Mutations in an antibody Fv designed against an archaeal Roadblock/LAMTOR2 protein

The target was an archaeal Roadblock/LAMTOR2 domain-containing protein, with the sequence: MTLVEMVRALRDATKAEAAAVINRDGAVVAADLPPSVSQETFSIMCAAILGAGMTASTELRHAAPHRVVLESEDATVLILEVGRRAMLVLVVPPERHSAELDAIVARFVQAAARELD

The starting Fv, numbered sequentially along each chain, was: VH: EVQLVESGGDLVKPGGSLKLSCAASGFTFSDYWMSWVRQTPDKRLEWVATISDDGSSTYYPDTVKGRFTISRDNAKNTLYLQMSSLKSEDTAMYYCTRDIPDLGRRLGVMAYWGQGTSVTVSS VL: NIMMTQSPSSLAVSAGEKVTMNCKSSQSGSPLLAFLDLVAWYQQKPGQSPKLLIYWADLRHSGVPDRFTGSGSGTDFTLTISSVQTEDLAVYYCHQDYGGTGITFGGGTKLEIK

Predicted complex (target, then binder):
Amino acid sequence: MTLVEMVRALRDATKAEAAAVINRDGAVVAADLPPSVSQETFSIMCAAILGAGMTASTELRHAAPHRVVLESEDATVLILEVGRRAMLVLVVPPERHSAELDAIVARFVQAAARELD
Amino acid sequence: EVQLVESGGDLVKPGGSLKLSCAASGFTFSDYWMSWVRQTPDKRLEWVATISDDGSSTYYPDTVKGRFTISRDNAKNTLYLQMSSLKSEDTAMYYCTRDIPDLGRRLGVMAYWGQGTSVTVSS
Amino acid sequence: NIMMTQSPSSLAVSAGEKVTMNCKSSQSGSPLLAFLDLVAWYQQKPGQSPKLLIYWADLRHSGVPDRFTGSGSGTDFTLTISSVQTEDLAVYYCHQDYGGTGITFGGGTKLEIK
């Protein structure tokens, strides 16, 4: 099973607006994004956000965050670590961010980390 | 409160036809995939049919494919099962079911079950 | 694949005892099953419709007592009742959704209380 197929299954299962697995350097590993989204710009900015979160936490002498959540009035963006070198980005309407969504996402992250090893 | 009420079960002869209905209430019917599941006299559970939320996709096991048709009317909050070419093996209690997660896709488990409607196929 | 193999077919225990029952499935090759175990457990008491206990292998449905626990992954799944109550007399069914290729139920496990 390829990571591209898994990302597409995740987007479909969650009715997400976008789903991607991205390396920390911003390189896309697998993505299923709306045609209107610049894949290169989106992935680089998400990697920068996770990197900034890691730096801020380390400066406070805390562990690196496992995830970053961006909340706006019409979207929730989840950015989560996948293994040591990648992240998942998932974009959903705010009302869809539920315990069930978190459970699917946690399972995806675990499986995706194994595929990247 | 989610409610599913099946009706239309009857005694029919082999080769006959029957249409089951399931009236749904307590949720936004058009957001959910729906299924029919039957329980045979030996208490086995068998999946019979599944329909997508907008009705565009339908799925059947080989045992009923070509004989049964699942449909829905989202304006009436009603699920249907049209059965034809009935066999004695189709004798069962037929349940209408709905998936649990609001995600509403083929991830479903059957969280809500009706009381069932009984179909007997006998000469 | 259309088979869920459920074991044992029946068992009898005293109230307060721990019970386990098992289901074994086959993976269909759906990409969804690579990360989400679409396995559920149902309880059917005499004269009643089935009721959902556990979904996605280990998530307890709302209102289900803590004594019911689902576990397992891949192809092997277990329902555990940590301290059986007299009201737990039922047939228990497992079920798997294959993520687009079908839905299959196990044959059931009948639980009796001595």

Nothing was tested experimentally, so all structures and effects on binding are computed predictions.

The first design, VH D31S, was predicted to leave binding essentially unchanged. Neither aspartate nor serine at this CDR-H1 position made lasting contact with the target, and the starting Fv remained the baseline.

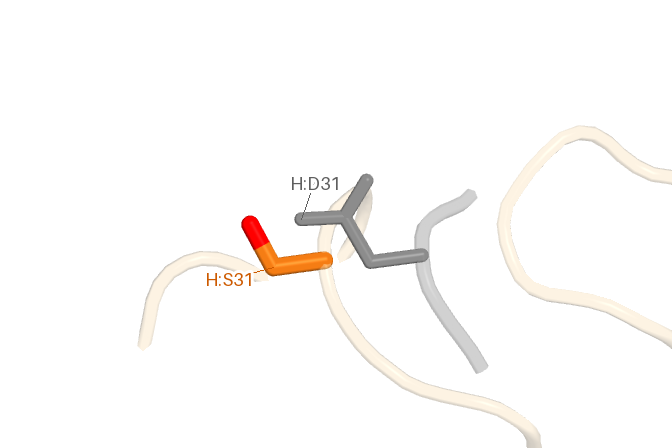
VH D31S, with no target residue near enough to draw; close-ups show the old side chain in gray, the new in orange and target residues in blue. Throughout, dashed lines are the polar contacts of just the one model drawn; the text follows the consensus of the predictions, so the two can differ.

Combining VH L103P with VL L36F and L59F was predicted to weaken binding. In the baseline, VH L103 (CDR-H3) lay against target T14 and R96, VL L36 (CDR-L1) met target I104, and VL L59 (CDR-L2) grazed target A103 and R107. The variant could not be placed reliably, leaving the cause unresolved.

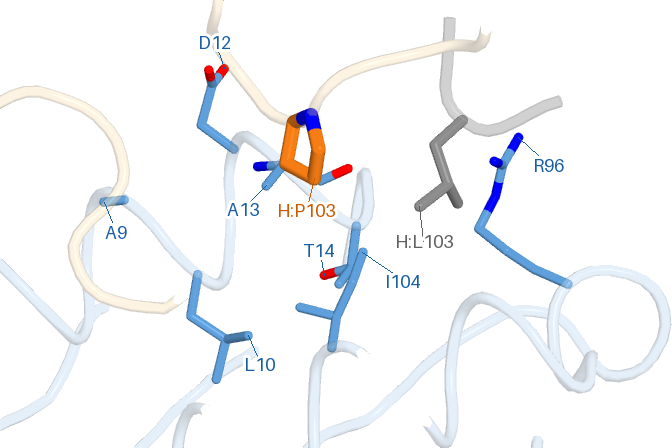
VH L103P laid onto the earlier pose, with target residues including T14 and R96.

VL L36I with L59F was also predicted to weaken binding, again without a dependable pose. Isoleucine branches nearer the backbone than leucine and may have fitted poorly against target I104, but L59F, common to both rejected designs, was equally suspect.

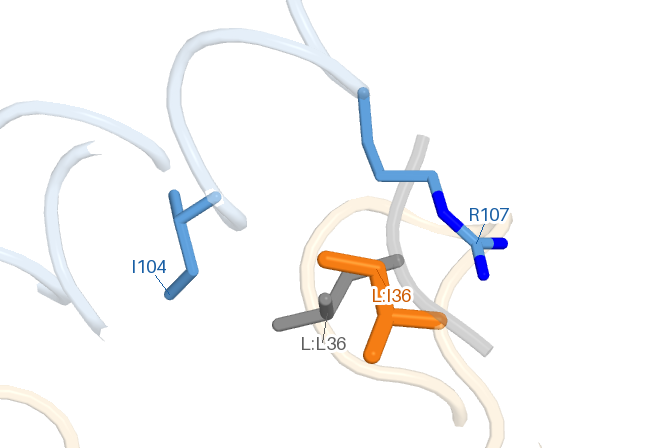
VL L36I with target I104 and R107.

Together, VH L103G and VL L32D were predicted to strengthen binding, and became the baseline. Both gave up leucine packing: the glycine only skimmed target D12, A13 and K15, and the CDR-L1 aspartate skimmed target M1 and A9. Their neighbours took over. VH D102 formed a salt bridge with target R96, VH G104 made a backbone hydrogen bond with target D12, and VL L33 settled on target A9, although VL P31 left target M1. The benefit probably came from this loop rearrangement, and could not be assigned to either mutation.

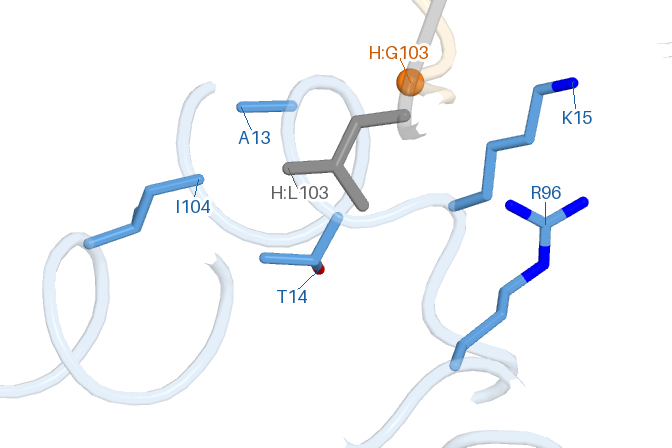
VH L103G with target A13, T14, K15, R96 and I104.

VL A34S alone was predicted to strengthen binding further and was carried forward. The CDR-L1 alanine had hardly reached target M1, whereas serine rested against it. The slightly larger side chain may have closed a gap, though no new hydrogen bond to the target appeared.

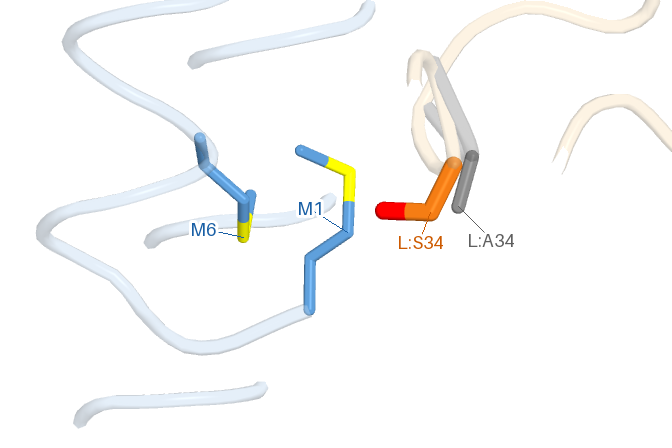
VL A34S with target M1 and M6.

For VH P101V with VL H61Y, no appreciable change in binding was predicted, and the baseline stood. Valine in CDR-H3 lay against target E100 as proline had, while neither residue at VL 61 (CDR-L2) engaged the target. VH D102 traded a salt bridge with target K15 for a backbone hydrogen bond.

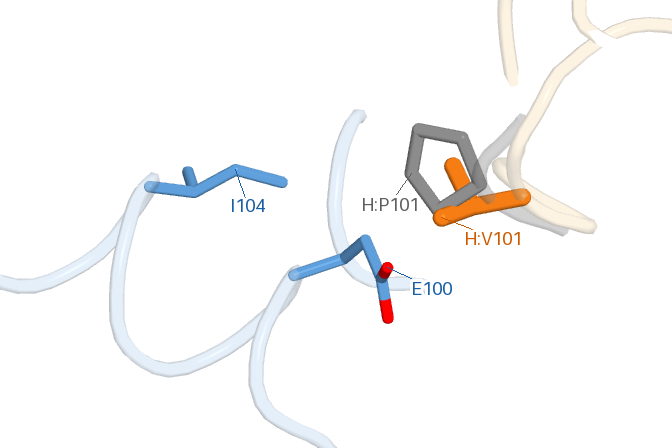
VH P101V with target E100 and I104.

VH D53L with P101Q was predicted to weaken binding greatly. Leucine in CDR-H2 abolished the salt bridge from VH D53 to target K15. The glutamine, in place of proline's contact with target E100, hydrogen-bonded to target R96 and the A13 backbone, while VH D102 lost R96 and VH G104 lost target D12. New contacts, including a salt bridge from VH R105 to target D12, apparently did not compensate.

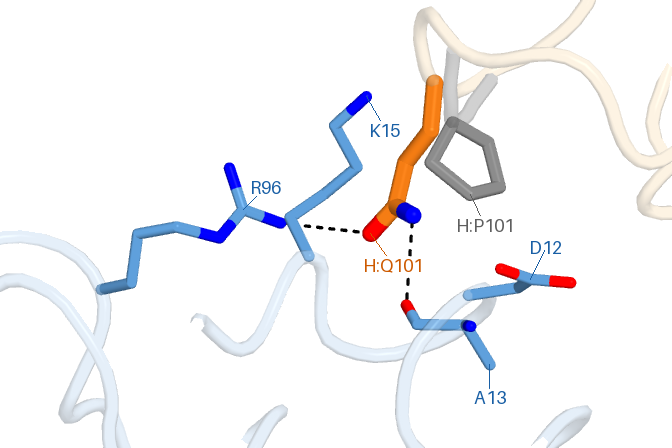
VH P101Q, with the old binder laid onto the new pose, and target D12, A13, K15 and R96.

The pair VH G104Y and VL L59Y was predicted to weaken binding. The glycine had made backbone hydrogen bonds with target D12 and A13; tyrosine held no stable contact, perhaps because this close approach needs glycine's small size and flexibility. VL Y59 did pack against target A103, but VL F35 lost target M6 and R107.

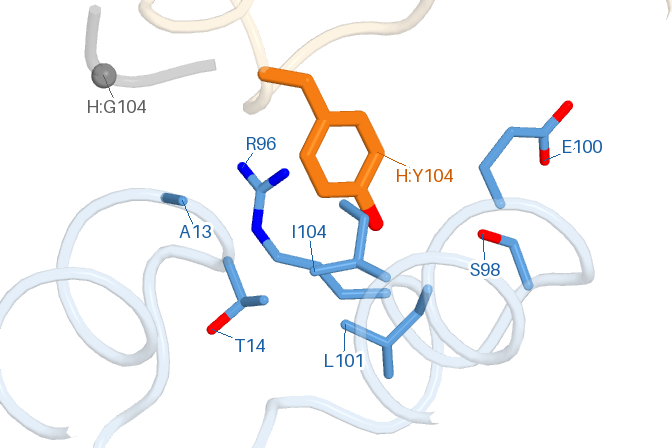
VH G104Y, with the old binder laid onto the new pose, and target residues including A13, T14 and R96.

Three CDR-H3 mutations, VH P101V, G103Y and L107M, were predicted to strengthen binding and gave the next baseline. Where glycine had made only glancing contact, tyrosine packed against target A13 and T14 and hydrogen-bonded to the backbone of target L101. Valine kept the contact with target E100, and methionine, like leucine, just brushed target A13 and I104. VL F35 and L36 closed onto target I104, although F35 left target A9, VH D102 lost its salt bridge to target K15, and VH G104 its bond to target D12. The tyrosine, offering both a ring and a hydroxyl, was the likeliest contributor, but was never tested alone.

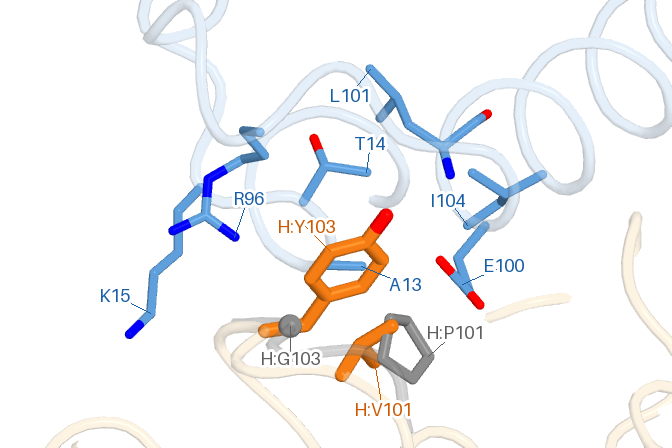
VH G103Y and P101V with target residues including A13, T14, E100 and L101.

VL D32Y was predicted to weaken binding severely. Unlike the barely engaged aspartate, tyrosine packed against target A9 and hydrogen-bonded to its backbone. However, VL F35 lost target M6 and I104, and VH D102 lost its backbone hydrogen bond to target R96. The ring may have bought local contacts by displacing more valuable ones, even though VH Y103 and VL W56 now reached target I104.

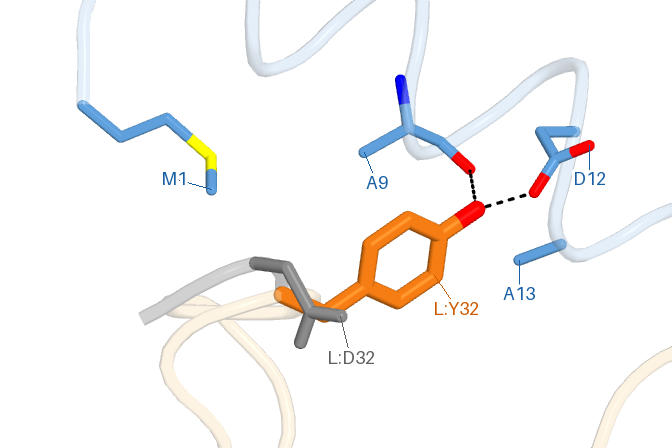
VL D32Y with target M1, A9, D12 and A13.

With VL L59D, predicted binding stayed about the same, so the mutation was not kept. Aspartate turned leucine's marginal contacts into packing against target A103 and a salt bridge with target R107. That arginine was already paired with VL D58, which may have limited the benefit, and VH D102 lost its backbone hydrogen bond to target R96.

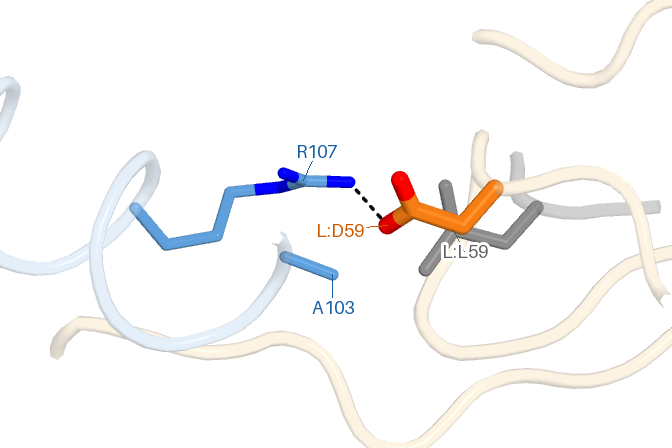
VL L59D with target A103 and R107.

VH D53N with VL S34N and L36G was predicted to weaken binding sharply. These mutations removed the charge facing target K15, enlarged the residue on target M1, and deleted the side chain lying against target I104 and R107. No reliable pose emerged to show which mattered most.

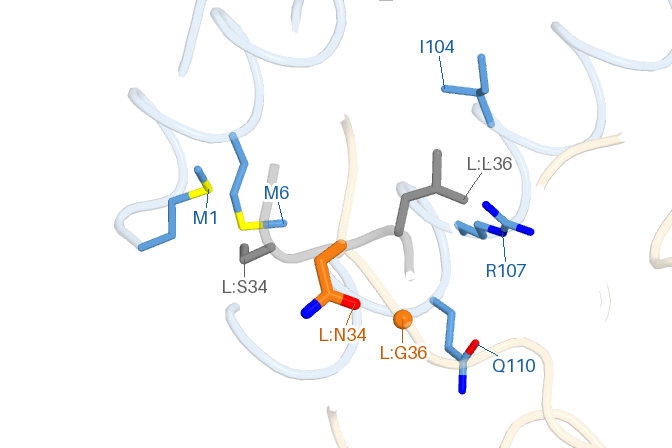
VL S34N and L36G with target residues including M1, I104 and R107.

On its own, VL L33Q was predicted to weaken binding substantially. The CDR-L1 leucine had covered target A9, whose methyl group offers an amide no hydrogen-bonding partner. Loss of this nonpolar contact was a plausible cause, although the variant's pose was too uncertain to confirm it.

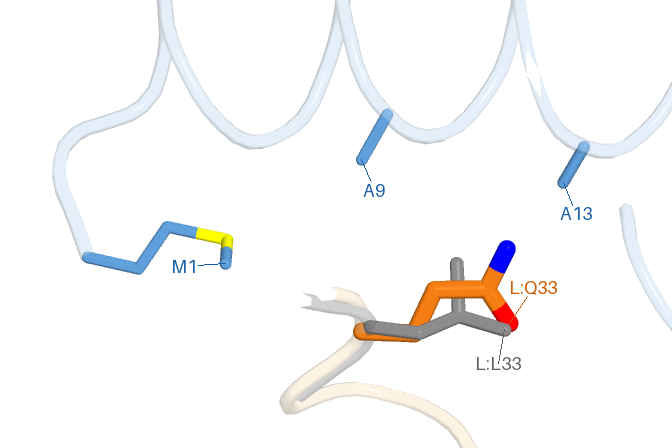
VL L33Q with target M1, A9 and A13.

The combination of VH D53T, VH V101L and VL D32N was predicted to weaken binding greatly. The leucine and asparagine kept their predecessors' contacts, but threonine lost the salt bridge to target K15. Hydrogen bonds from VH D102, Y103 and G104 to target R96, L101 and A13, respectively, also disappeared. Every replacement of VH D53 had now accompanied a large predicted loss, implicating its charge, though always alongside other mutations.

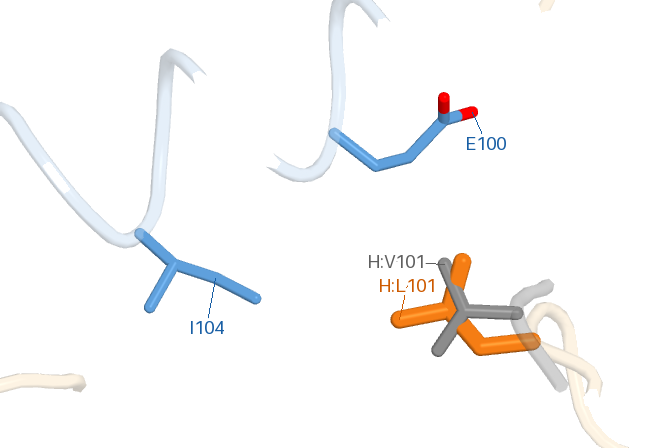
VH V101L with target E100 and I104.

VH D102Q was predicted to weaken binding. The CDR-H3 aspartate had held target R96 through a salt bridge and a backbone hydrogen bond, whereas neutral glutamine only grazed target K15 and R96. VH Y103 also lost its hydrogen bond to target L101, and VL F35 and L36 slipped off target I104, suggesting that the charge pair helped position the wider interface.

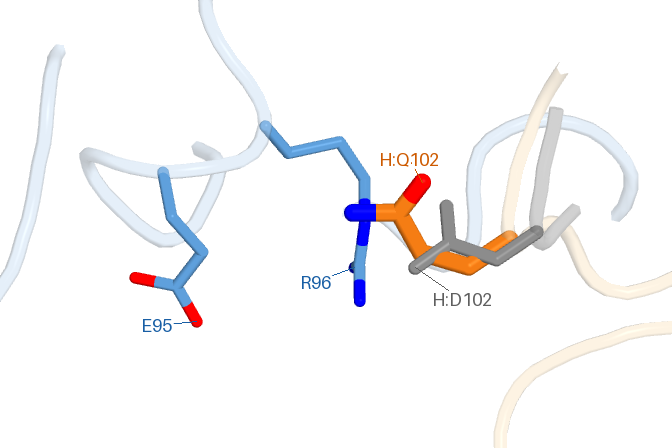
VH D102Q with target E95 and R96.

The best design thus carried VH P101V, L103Y and L107M with VL L32D and A34S. It had a confidently modelled interface and was predicted to bind far more strongly than the starting Fv.

Its sequence was: VH: EVQLVESGGDLVKPGGSLKLSCAASGFTFSDYWMSWVRQTPDKRLEWVATISDDGSSTYYPDTVKGRFTISRDNAKNTLYLQMSSLKSEDTAMYYCTRDIVDYGRRMGVMAYWGQGTSVTVSS VL: NIMMTQSPSSLAVSAGEKVTMNCKSSQSGSPDLSFLDLVAWYQQKPGQSPKLLIYWADLRHSGVPDRFTGSGSGTDFTLTISSVQTEDLAVYYCHQDYGGTGITFGGGTKLEIK

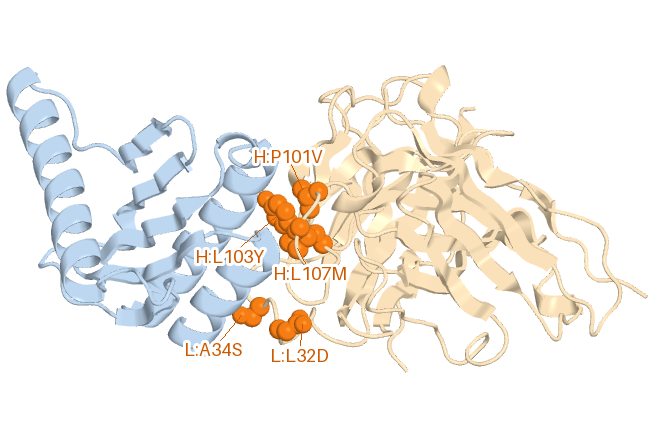
The final complex, with the target in pale blue, the Fv in pale orange and side chains differing from the start as orange spheres.

Overall, the predictions favoured acidic residues opposite the target's basic ones: VH D53 at K15, VH D102 at R96 and VL D58 at R107. The target's helical surface suited nonpolar side chains, with VL L33 on A9, VL F35 against M6, L10, I104 and F108, and VL L36 on I104. VL Y55 and W56 met target E100, though neither they nor VL F35 and D58 were varied. Near target A13, the preferred arrangement was tyrosine at VH 103 and glycine at VH 104, while serine at VL 34 suited target M1. The predictions argued against neutralising VH D53 or D102, making VL 33 polar, or placing tyrosine at VL 32; less certainly, they disfavoured replacing VL L36 or putting aromatics at VL 59. Added contacts tended not to help when established ones were lost in exchange.